# Reading mutations in a cytochrome c minibinder

The target is a mono/diheme cytochrome c family protein from *Paracandidimonas soli*, and the binder is an 85-residue minibinder. All structures and binding effects here are computed, and none has been tested by experiment.

Target sequence: MSTPVFRIAIAITAGLLVWAAGYRFFPALESNTALGEQSIPAYANTSVPDAQRAQLIDGRALYAGACQSCHQPSGQGLGKVFPPLDGTDWVTGDARRLALVVLQGMTGAVTVDGQVYTSVMPGFKSQFSDEETTAVLNYIRSAWSNAAPPVSSDLVRRARDEVSDRIDPWRGEQELHGFLQALPGSGQENTP

Starting design: SLKRKIIKLLADNLFVNPDYDKYSKKMSKKQREKILKLYREALEEMTLEELLKFGVKNYEPLEEENPKFKKLYEYLKKAYEKIKK

In silico complex, binder last:
């Protein structure tokens, strides 16, 4: 009989219980082994069906709590004070550049859609985890008229490592671009 | 005046985030006050038509998330359509 009958079959009585065991099957795929004893609420380990109940996780909530007051709900920015995020290469273009801006912040001149902005944008390196940063980046890259591919938390982690010793925000877009060009394997290393 | 009323409505709602409150605390009170000052100043430089268009565009994406934002959006939209006549 190819249908293996596992002892876990019973655990569903209420259907909401914890998955107790470490079965390969479990989870193998989905399950998570870090349940720990203290256990946690036993949500069914498959508990959160992704699509429906996951809702819109966090990236939108993070935007609303940390970004929206400046960049606005529509991503249009505010006059000459805060740049737009909707429809700009800064958001839909190079994802590593975007991560570096969000993590470290920006002060000094940046040009967005032909307009120069000099307001200070705080960095979120100390306030957001890699997963939180990834979530907010993926929100803005696909919000409004944007349709950029999602980025991974690995990209964010690497960007964080690149600025781990840095204290100050980027001093304008020129400093950031110079930083990007100075990385190993960039053309900067060929300059005499 | 109507412009002043609209500016107050927009400013009073700038940091309203009832469904995501746990994340709004990542910004200090001093930072929020500075942002609010800049926000009011930018709005005061707009004409009434520009101000209403700004509000409509910003609250349209929020209207389905919260009944308060839906009411705000409808108010702004009605006011905008009235002055466009």
């Amino acid at each position: 009989m190819s249908t293996p009958v596992f002892r876990i079959a019973i655990a569903i009585t209420a259907g909401l219980l914890v998955w107790a065991a470490g079965y390969r099957f479990f989870p193998a795929l989905e399950s998570n082994t870090a349940l720990g004893e203290q256990s946690i609420p036993a949500y069914a380990n498959t508990s959160v069906p992704d699509a429906q109940r996951a809702q819109l996780i966090d990236g939108r909530a993070l935007y609303a709590g940390a970004c929206q007051s400046c960049h606005q709900p529509s991503g249009q920015g505010l006059g000459k004070v805060f740049p737009p995020l909707d429809g700009t290469d800064w958001v839909t273009g190079d994802a590593r550049r975007l991560a570096l801006v969000v993590l470290q912040g920006m002060t000094g001149a940046v040009t967005v859609d032909g307009q120069v902005y000099t307001s200070v944008m705080p960095g979120f390196k100390s306030q957001f985890s890699d997963e939180e940063t990834t979530a907010v980046l993926n929100y803005i890259r696909s919000a409004w008229s944007n349709a950029a591919p999602p980025v991974s938390s690995d990209l964010v982690r690497r960007a964080r490592d690149e600025v781990s010793d840095r204290i100050d925000p980027w001093r304008g877009e020129q400093e950031l671009h110079g930083f990007l060009q100075a990385l190993p394997g960039s053309g900067q290393e060929n300059t005499p | 005046s109507l412009k002043r009323k609209i500016i107050k409505l927009l400013a009073d709602n700038l940091f309203v985030n009832p469904d995501y409150d746990k994340y709004s605390k990542k910004m200090s009170k001093k930072q929020r006050e500075k942002i609010l000052k800049l926000y009011r100043e930018a709005l005061e430089e707009m004409t009434l038509e520009e101000l209403l268009k700004f509000g409509v565009k910003n609250y349209e994406p929020l209207e389905e998330e919260n009944p308060k934002f839906k009411k705000l959006y409808e108010y702004l939209k009605k006011a905008y359509e009235k002055i466009k006549k």

The binder's helix 3 lies against target Cys70, Leu78 and Val81. Helix 4 follows the target loop around Pro73, with binder Asn58 hydrogen bonding to target Ser74 and binder Glu65 forming a salt bridge with target Arg60. Binder Leu14 and Phe15 cover target Ser69, while binder Tyr20 and Tyr23 meet target Ala61.

Each trial mutates the reference, meaning the best design so far, initially the starting design.

## Trial 1: p.Tyr23Arg

Problem: Binder loop residue Tyr23 rests on target Ala61 and Leu62. What does arginine do here?

Solution: Predicted binding is much weaker, and the reference stays. The binder docks differently, with Arg23 finding no lasting partner. A flexible, charged chain probably cannot replace a ring on this nonpolar patch.

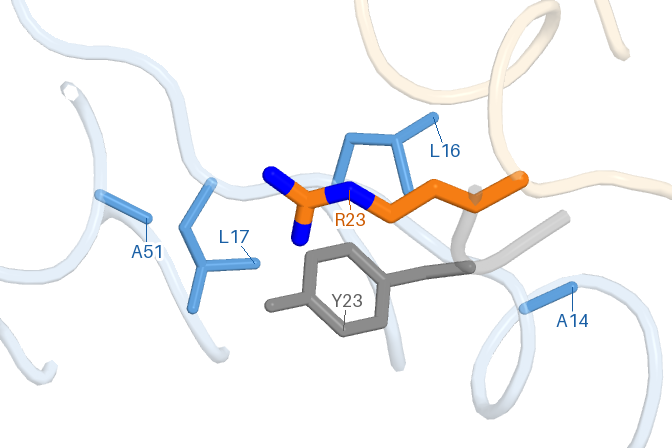
p.Tyr23Arg (old side chain gray, new orange, target blue), with the old binder overlaid on the new pose near target Ala14, Leu16, Leu17 and Ala51. Throughout, dashed lines are the polar contacts of just the one model drawn; only those that persist from model to model count as bonds in the text.

## Trial 2: p.Glu60Lys

Problem: Binder Glu60, in helix 4, has no persistent target contact. Does reversing its charge matter?

Solution: The mutation is predicted to be beneficial and enters the reference. Lys60 also stays clear of the target, although binder Leu38 gains contact with target Phe82. The effect may be indirect, as the local contacts do not explain it.

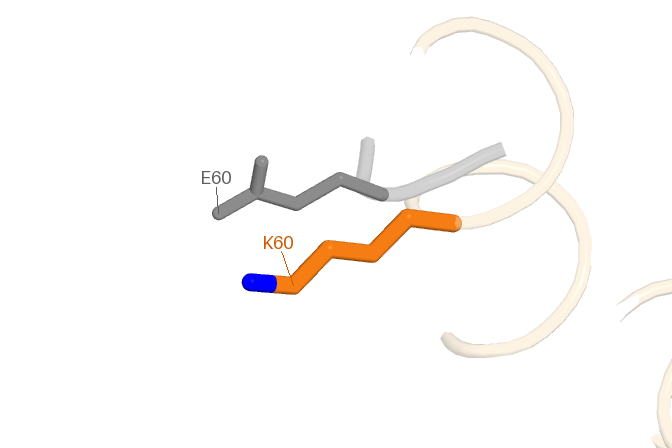
p.Glu60Lys, with no target residue close enough to draw.

## Trial 3: p.Phe15Gln

Problem: Binder loop residue Phe15 lies against target Ser69. How does glutamine fare?

Solution: The variant comes out far behind in the prediction and is dropped. It cannot be placed reliably on the target, so its contacts are unknown. The aromatic ring may be needed to seat this loop.

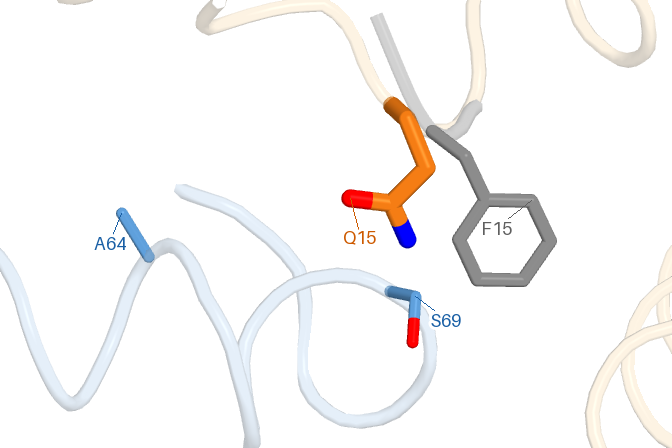
p.Phe15Gln overlaid on the earlier design's pose, beside target Ala64 and Ser69.

## Trial 4: p.Pro61Ile

Problem: Binder Pro61, in helix 4, only grazes target Pro73. What follows from installing isoleucine?

Solution: Predicted affinity is higher, and this becomes the reference. Ile61 nestles against target Pro73 and Ser74. Its branched side chain probably covers the loop better, and removing proline may steady the helix.

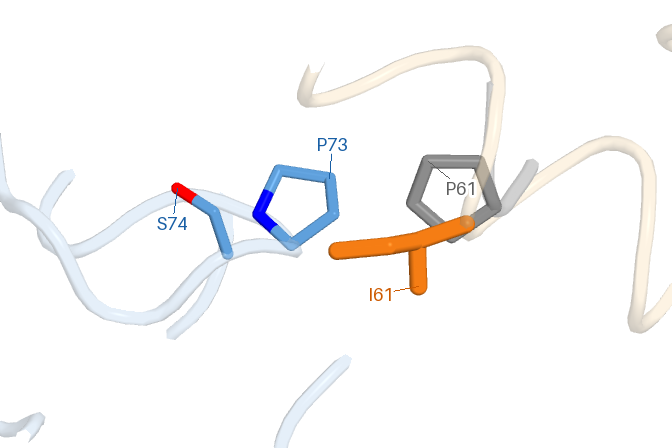
p.Pro61Ile beside target Pro73 and Ser74.

## Trial 5: p.Leu14Phe

Problem: Binder Leu14, in helix 1, touches target Ser69. What is the effect of phenylalanine?

Solution: It is predicted to be strongly deleterious and is discarded. Phe14 contacts target Ser69, Cys70 and Phe82, and its backbone hydrogen bonds to Ser69. The binder moves, bringing its Met46 onto target Leu78. Despite the added contacts, the ring may fit worse than leucine.

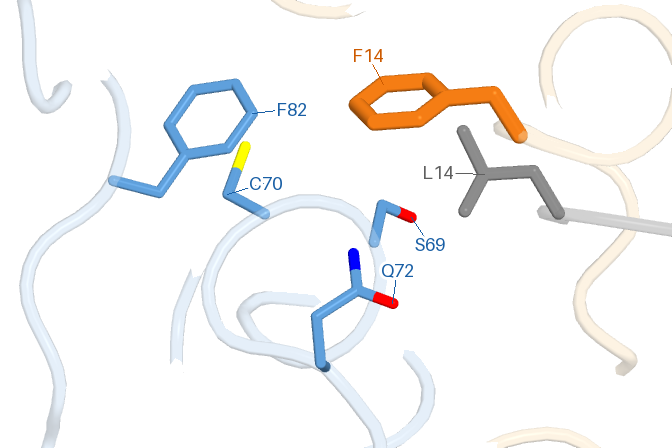
p.Leu14Phe among target Ser69, Cys70, Gln72 and Phe82.

## Trial 6: p.Ile61Val

Problem: Binder Ile61 sits on target Pro73 and Ser74. How does the shorter valine compare?

Solution: The mutation is predicted to be neutral, so Ile61 stays. Valine reaches the same residues, suggesting that a small branched side chain suffices.

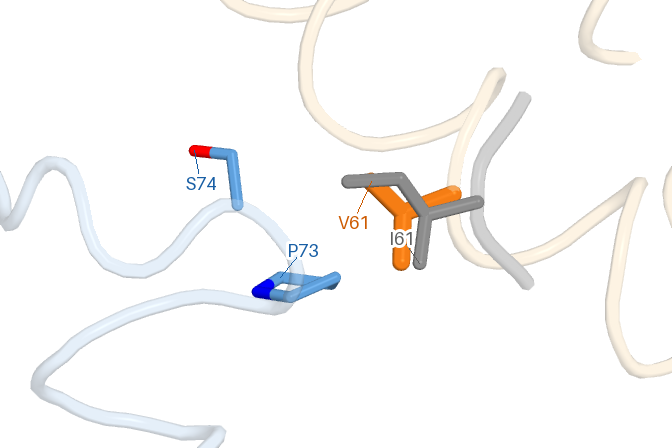
p.Ile61Val beside target Pro73 and Ser74.

## Trial 7: p.Ser24Ala

Problem: Binder loop residue Ser24 brushes target Gly65. What happens without its hydroxyl?

Solution: Predicted binding is about the same, and the reference stands. Ala24 makes no regular target contact, so the original touch probably contributes little.

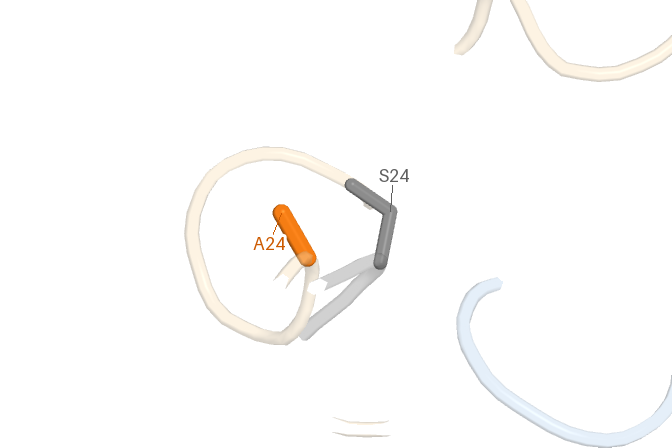
p.Ser24Ala, with the old binder overlaid on the new pose and no target residue close enough to draw.

## Trial 8: p.Phe15Tyr

Problem: Binder Phe15 covers target Ser69. What does adding a hydroxyl do?

Solution: The variant comes out level in the prediction and is not adopted. Tyr15 keeps the contact and adds a hydrogen bond to target Ser69. Together with the glutamine result, this suggests that the ring matters more than polarity.

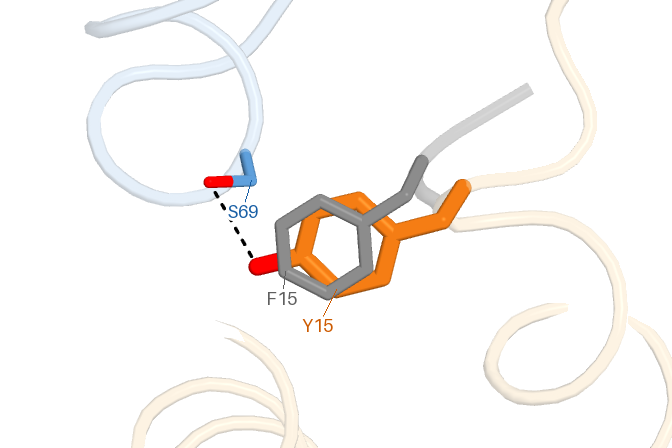
p.Phe15Tyr beside target Ser69.

## Trial 9: p.Leu62Phe

Problem: Binder Leu62, in helix 4, leans on target Pro73. How does phenylalanine compare?

Solution: It is expected to hurt, so Leu62 remains. Phe62 still meets target Pro73, but the binder repositions and its Tyr20 leaves target Ala61 and Ala64. The extra bulk may disturb the fit elsewhere.

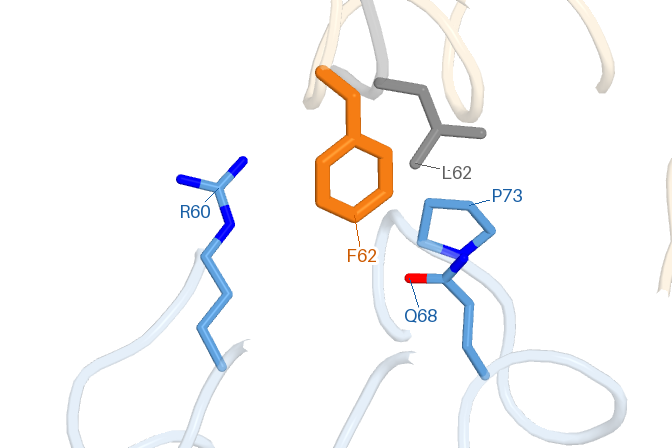
p.Leu62Phe near target Arg60, Gln68 and Pro73.

## Trial 10: p.Leu14Pro

Problem: Binder Leu14 meets target Ser69 from helix 1. What does proline do here?

Solution: Predicted affinity is far lower, and the reference holds. Pro14 loses hold of the target as the binder shifts. Binder Phe15 abandons target Ser69 for Gln72 and Pro73, with a backbone hydrogen bond to target Gln68. Proline likely distorts this segment while removing leucine's fit.

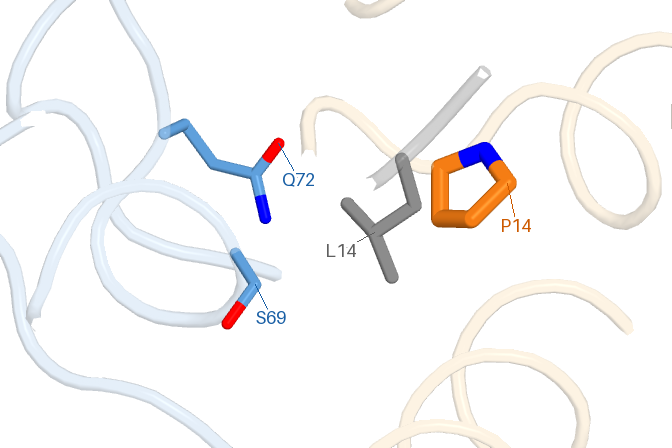
p.Leu14Pro near target Ser69 and Gln72.

## Trial 11: p.Leu14Tyr and p.Phe54Lys

Problem: Binder Leu14 touches target Ser69, and binder Phe54, in helix 4, rests on target Gln72 and Leu78. How do tyrosine and lysine fare together?

Solution: The pair is predicted to be strongly deleterious and is dropped. Tyr14 contacts target Ser69 and hydrogen bonds to its backbone, while Lys54 merely skims target Gln76, Gly77 and Leu78. In the altered pose, binder Met46 gains target Leu78 and binder Ile35 loses target Cys70. Bulk at 14 or lost nonpolar packing at 54 could be responsible.

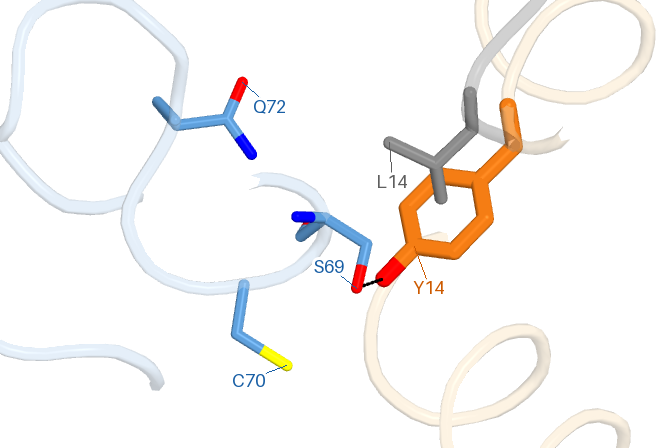
p.Leu14Tyr near target Ser69, Cys70 and Gln72.

## Trial 12: p.Leu38Ile and p.Lys57Arg

Problem: Binder Leu38, in helix 3, contacts target Val81 and Phe82. Binder Lys57, in helix 4, lies along target Ser74 and Gln76, hydrogen bonding to the latter. What do these conservative mutations do?

Solution: Together they are predicted to be neutral, and neither is kept. Ile38 retains only target Phe82, while Arg57 reproduces lysine's contacts. The binder adjusts, its Asp19 reaching target Ala61 as its Tyr20 leaves target Ala61 and Ala64. Similar chemistry probably preserves the overall fit.

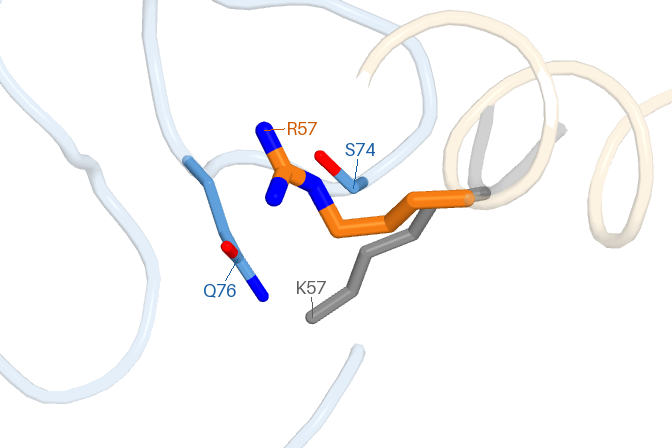
p.Lys57Arg beside target Ser74 and Gln76.

## Trial 13: p.Phe54Leu

Problem: Binder Phe54 spans target Gln72 and Leu78. How does leucine compare?

Solution: Predicted affinity is essentially unchanged, so Phe54 stays. Leu54 keeps only target Leu78. As the binder resettles, its Ala42 reaches target Val81 and its Asn58 hydrogen bonds to target Gln72, perhaps compensating. A nonpolar side chain seems sufficient.

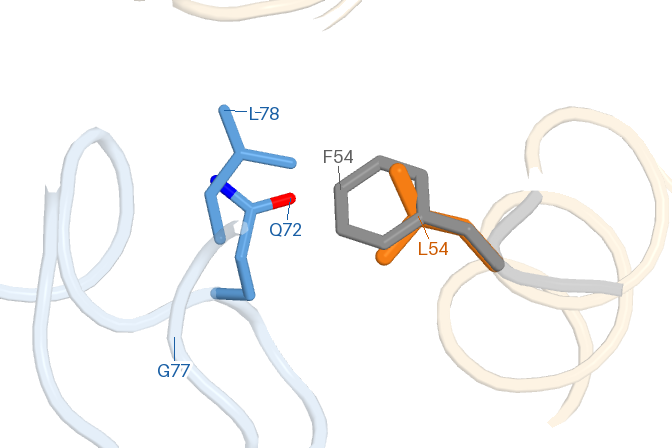
p.Phe54Leu, with the old binder overlaid on the new pose near target Gln72, Gly77 and Leu78.

## Trial 14: p.Ile61Pro and p.Glu63Ile

Problem: In helix 4, binder Ile61 covers target Pro73 and Ser74, while binder Glu63 has no regular partner on the target. What does this pair of mutations do?

Solution: The variant comes out behind in the prediction and is set aside. The binder moves, Pro61 reaches only target Pro73, and Ile63 remains unengaged. Losing target Ser74 is a plausible cause, but this trial cannot separate the mutations.

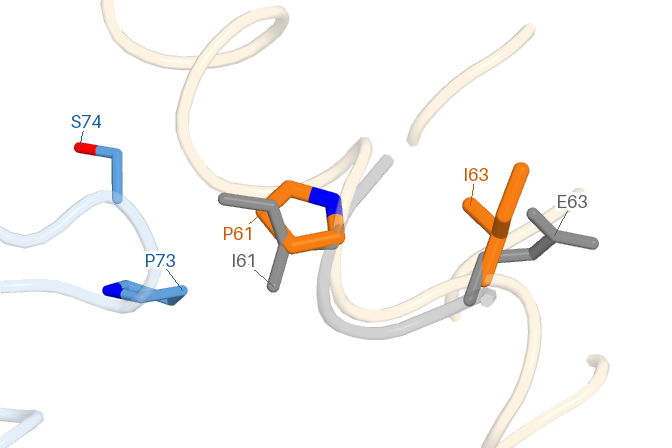
p.Ile61Pro and p.Glu63Ile, with target Pro73 and Ser74.

## Trial 15: p.Glu65Tyr

Problem: Binder Glu65, in helix 4, lies against target Arg60 in a salt bridge. What is the effect of tyrosine?

Solution: Predicted binding is similar, leaving the reference in place. Tyr65 still rests on target Arg60, and its ring may offset the lost charge pairing. With the accompanying movement, binder Tyr23 gains target Gly65 and binder Tyr20 loses target Ala61.

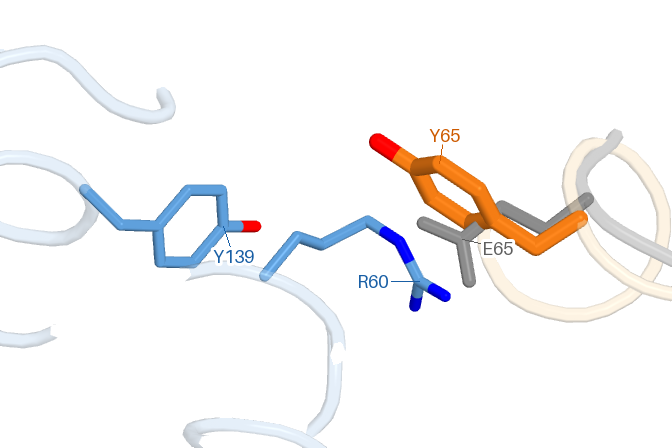
p.Glu65Tyr, with the old binder overlaid on the new pose near target Arg60 and Tyr139.

## Trial 16: p.Tyr39Trp

Problem: Binder Tyr39, in helix 3, lies on target Leu78. How does tryptophan fare?

Solution: It is expected to hurt badly and is not kept. Trp39 touches target Gln72, Leu78 and Phe82, but the binder is displaced and its Tyr23 loses target Ala61. The larger ring system may be too bulky here.

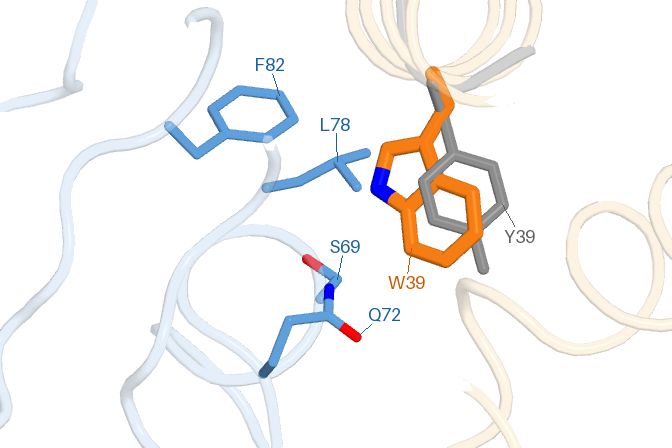
p.Tyr39Trp, with the old binder overlaid on the new pose near target Ser69, Gln72, Leu78 and Phe82.

## Trial 17: p.Val16Asp and p.Gln31Arg

Problem: Binder loop residue Val16 has no lasting target contact, and binder Gln31, in helix 3, grazes target Pro122 and Gln127. What does introducing charges at both do?

Solution: Predicted binding is stronger, and both mutations join the reference. Arg31 settles against target Pro122, while Asp16 stays unengaged. In the adjusted pose, binder Asp19 gains target Ala61 and binder Tyr20 leaves target Ala61 and Ala64. Arginine's long chain may improve packing, but neither mutation is tested alone.

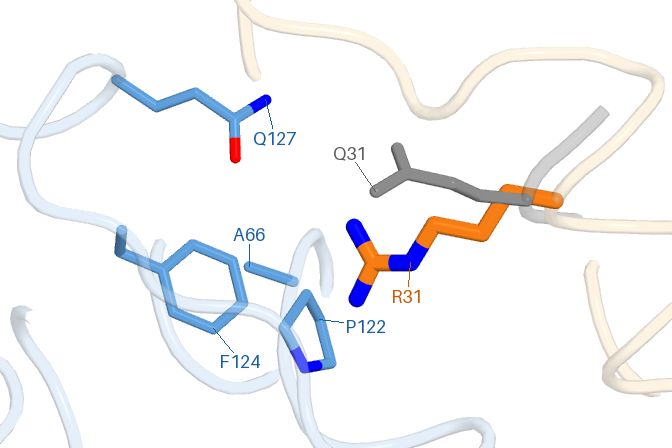
p.Gln31Arg near target Ala66, Pro122, Phe124 and Gln127.

## Trial 18: p.Ile61Pro

Problem: Binder Ile61 still contacts target Pro73 and Ser74. What does proline alone do in this background?

Solution: Predicted affinity is lower, so Ile61 is retained. Pro61 only brushes target Arg60 and Pro73. Binder Tyr20 regains target Ala61 and Ala64, while binder Asp19 loses target Ala61. This supports the inference that a branched side chain suits the target loop better.

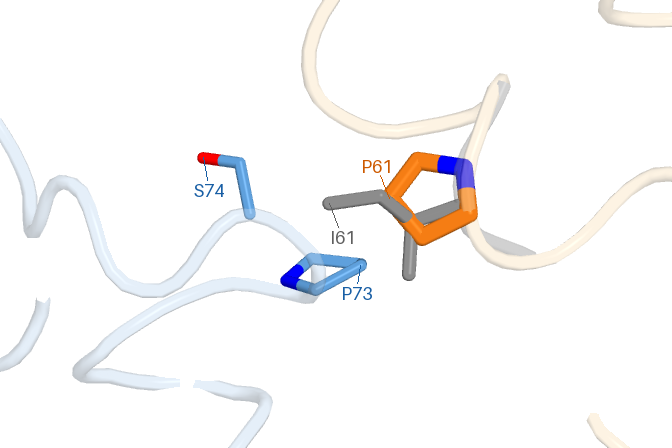
p.Ile61Pro, with the old binder overlaid on the new pose near target Pro73 and Ser74.

## The final design

The best design comes from trial 17 and carries p.Val16Asp, p.Gln31Arg, p.Glu60Lys and p.Pro61Ile. It comes out far ahead of the start in the prediction, with a confidently modeled interface.

Final sequence: SLKRKIIKLLADNLFDNPDYDKYSKKMSKKRREKILKLYREALEEMTLEELLKFGVKNYKILEEENPKFKKLYEYLKKAYEKIKK

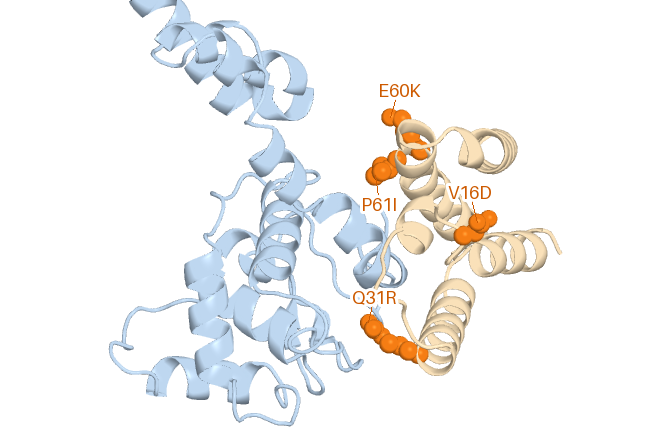
The final complex, with the target pale blue, the binder pale orange and side chains that differ from the start as orange spheres.

## What this target wants

The predictions favor leucine at binder position 14 and phenylalanine or tyrosine at 15, both over target Ser69, and tyrosine at 23 against target Leu62. Around target Leu78, Val81 and Phe82, they favor a largely nonpolar face, including binder Leu38, Tyr39 and phenylalanine or leucine at 54.

Target Pro73 and Ser74 suit isoleucine or valine at binder position 61, alongside binder Leu62 and the hydrogen-bonding Asn58, which is never mutated. Target Arg60 accepts glutamate or tyrosine at binder position 65. Binder Lys60 is favored, as are Asp16 and Arg31 jointly.

On the binder, the predictions argue against proline at 14 or 61, glutamine at 15, arginine at 23, and bulkier aromatic side chains at 14, 39 or 62. Added contacts alone are a poor guide, especially when making them moves the rest of the binder.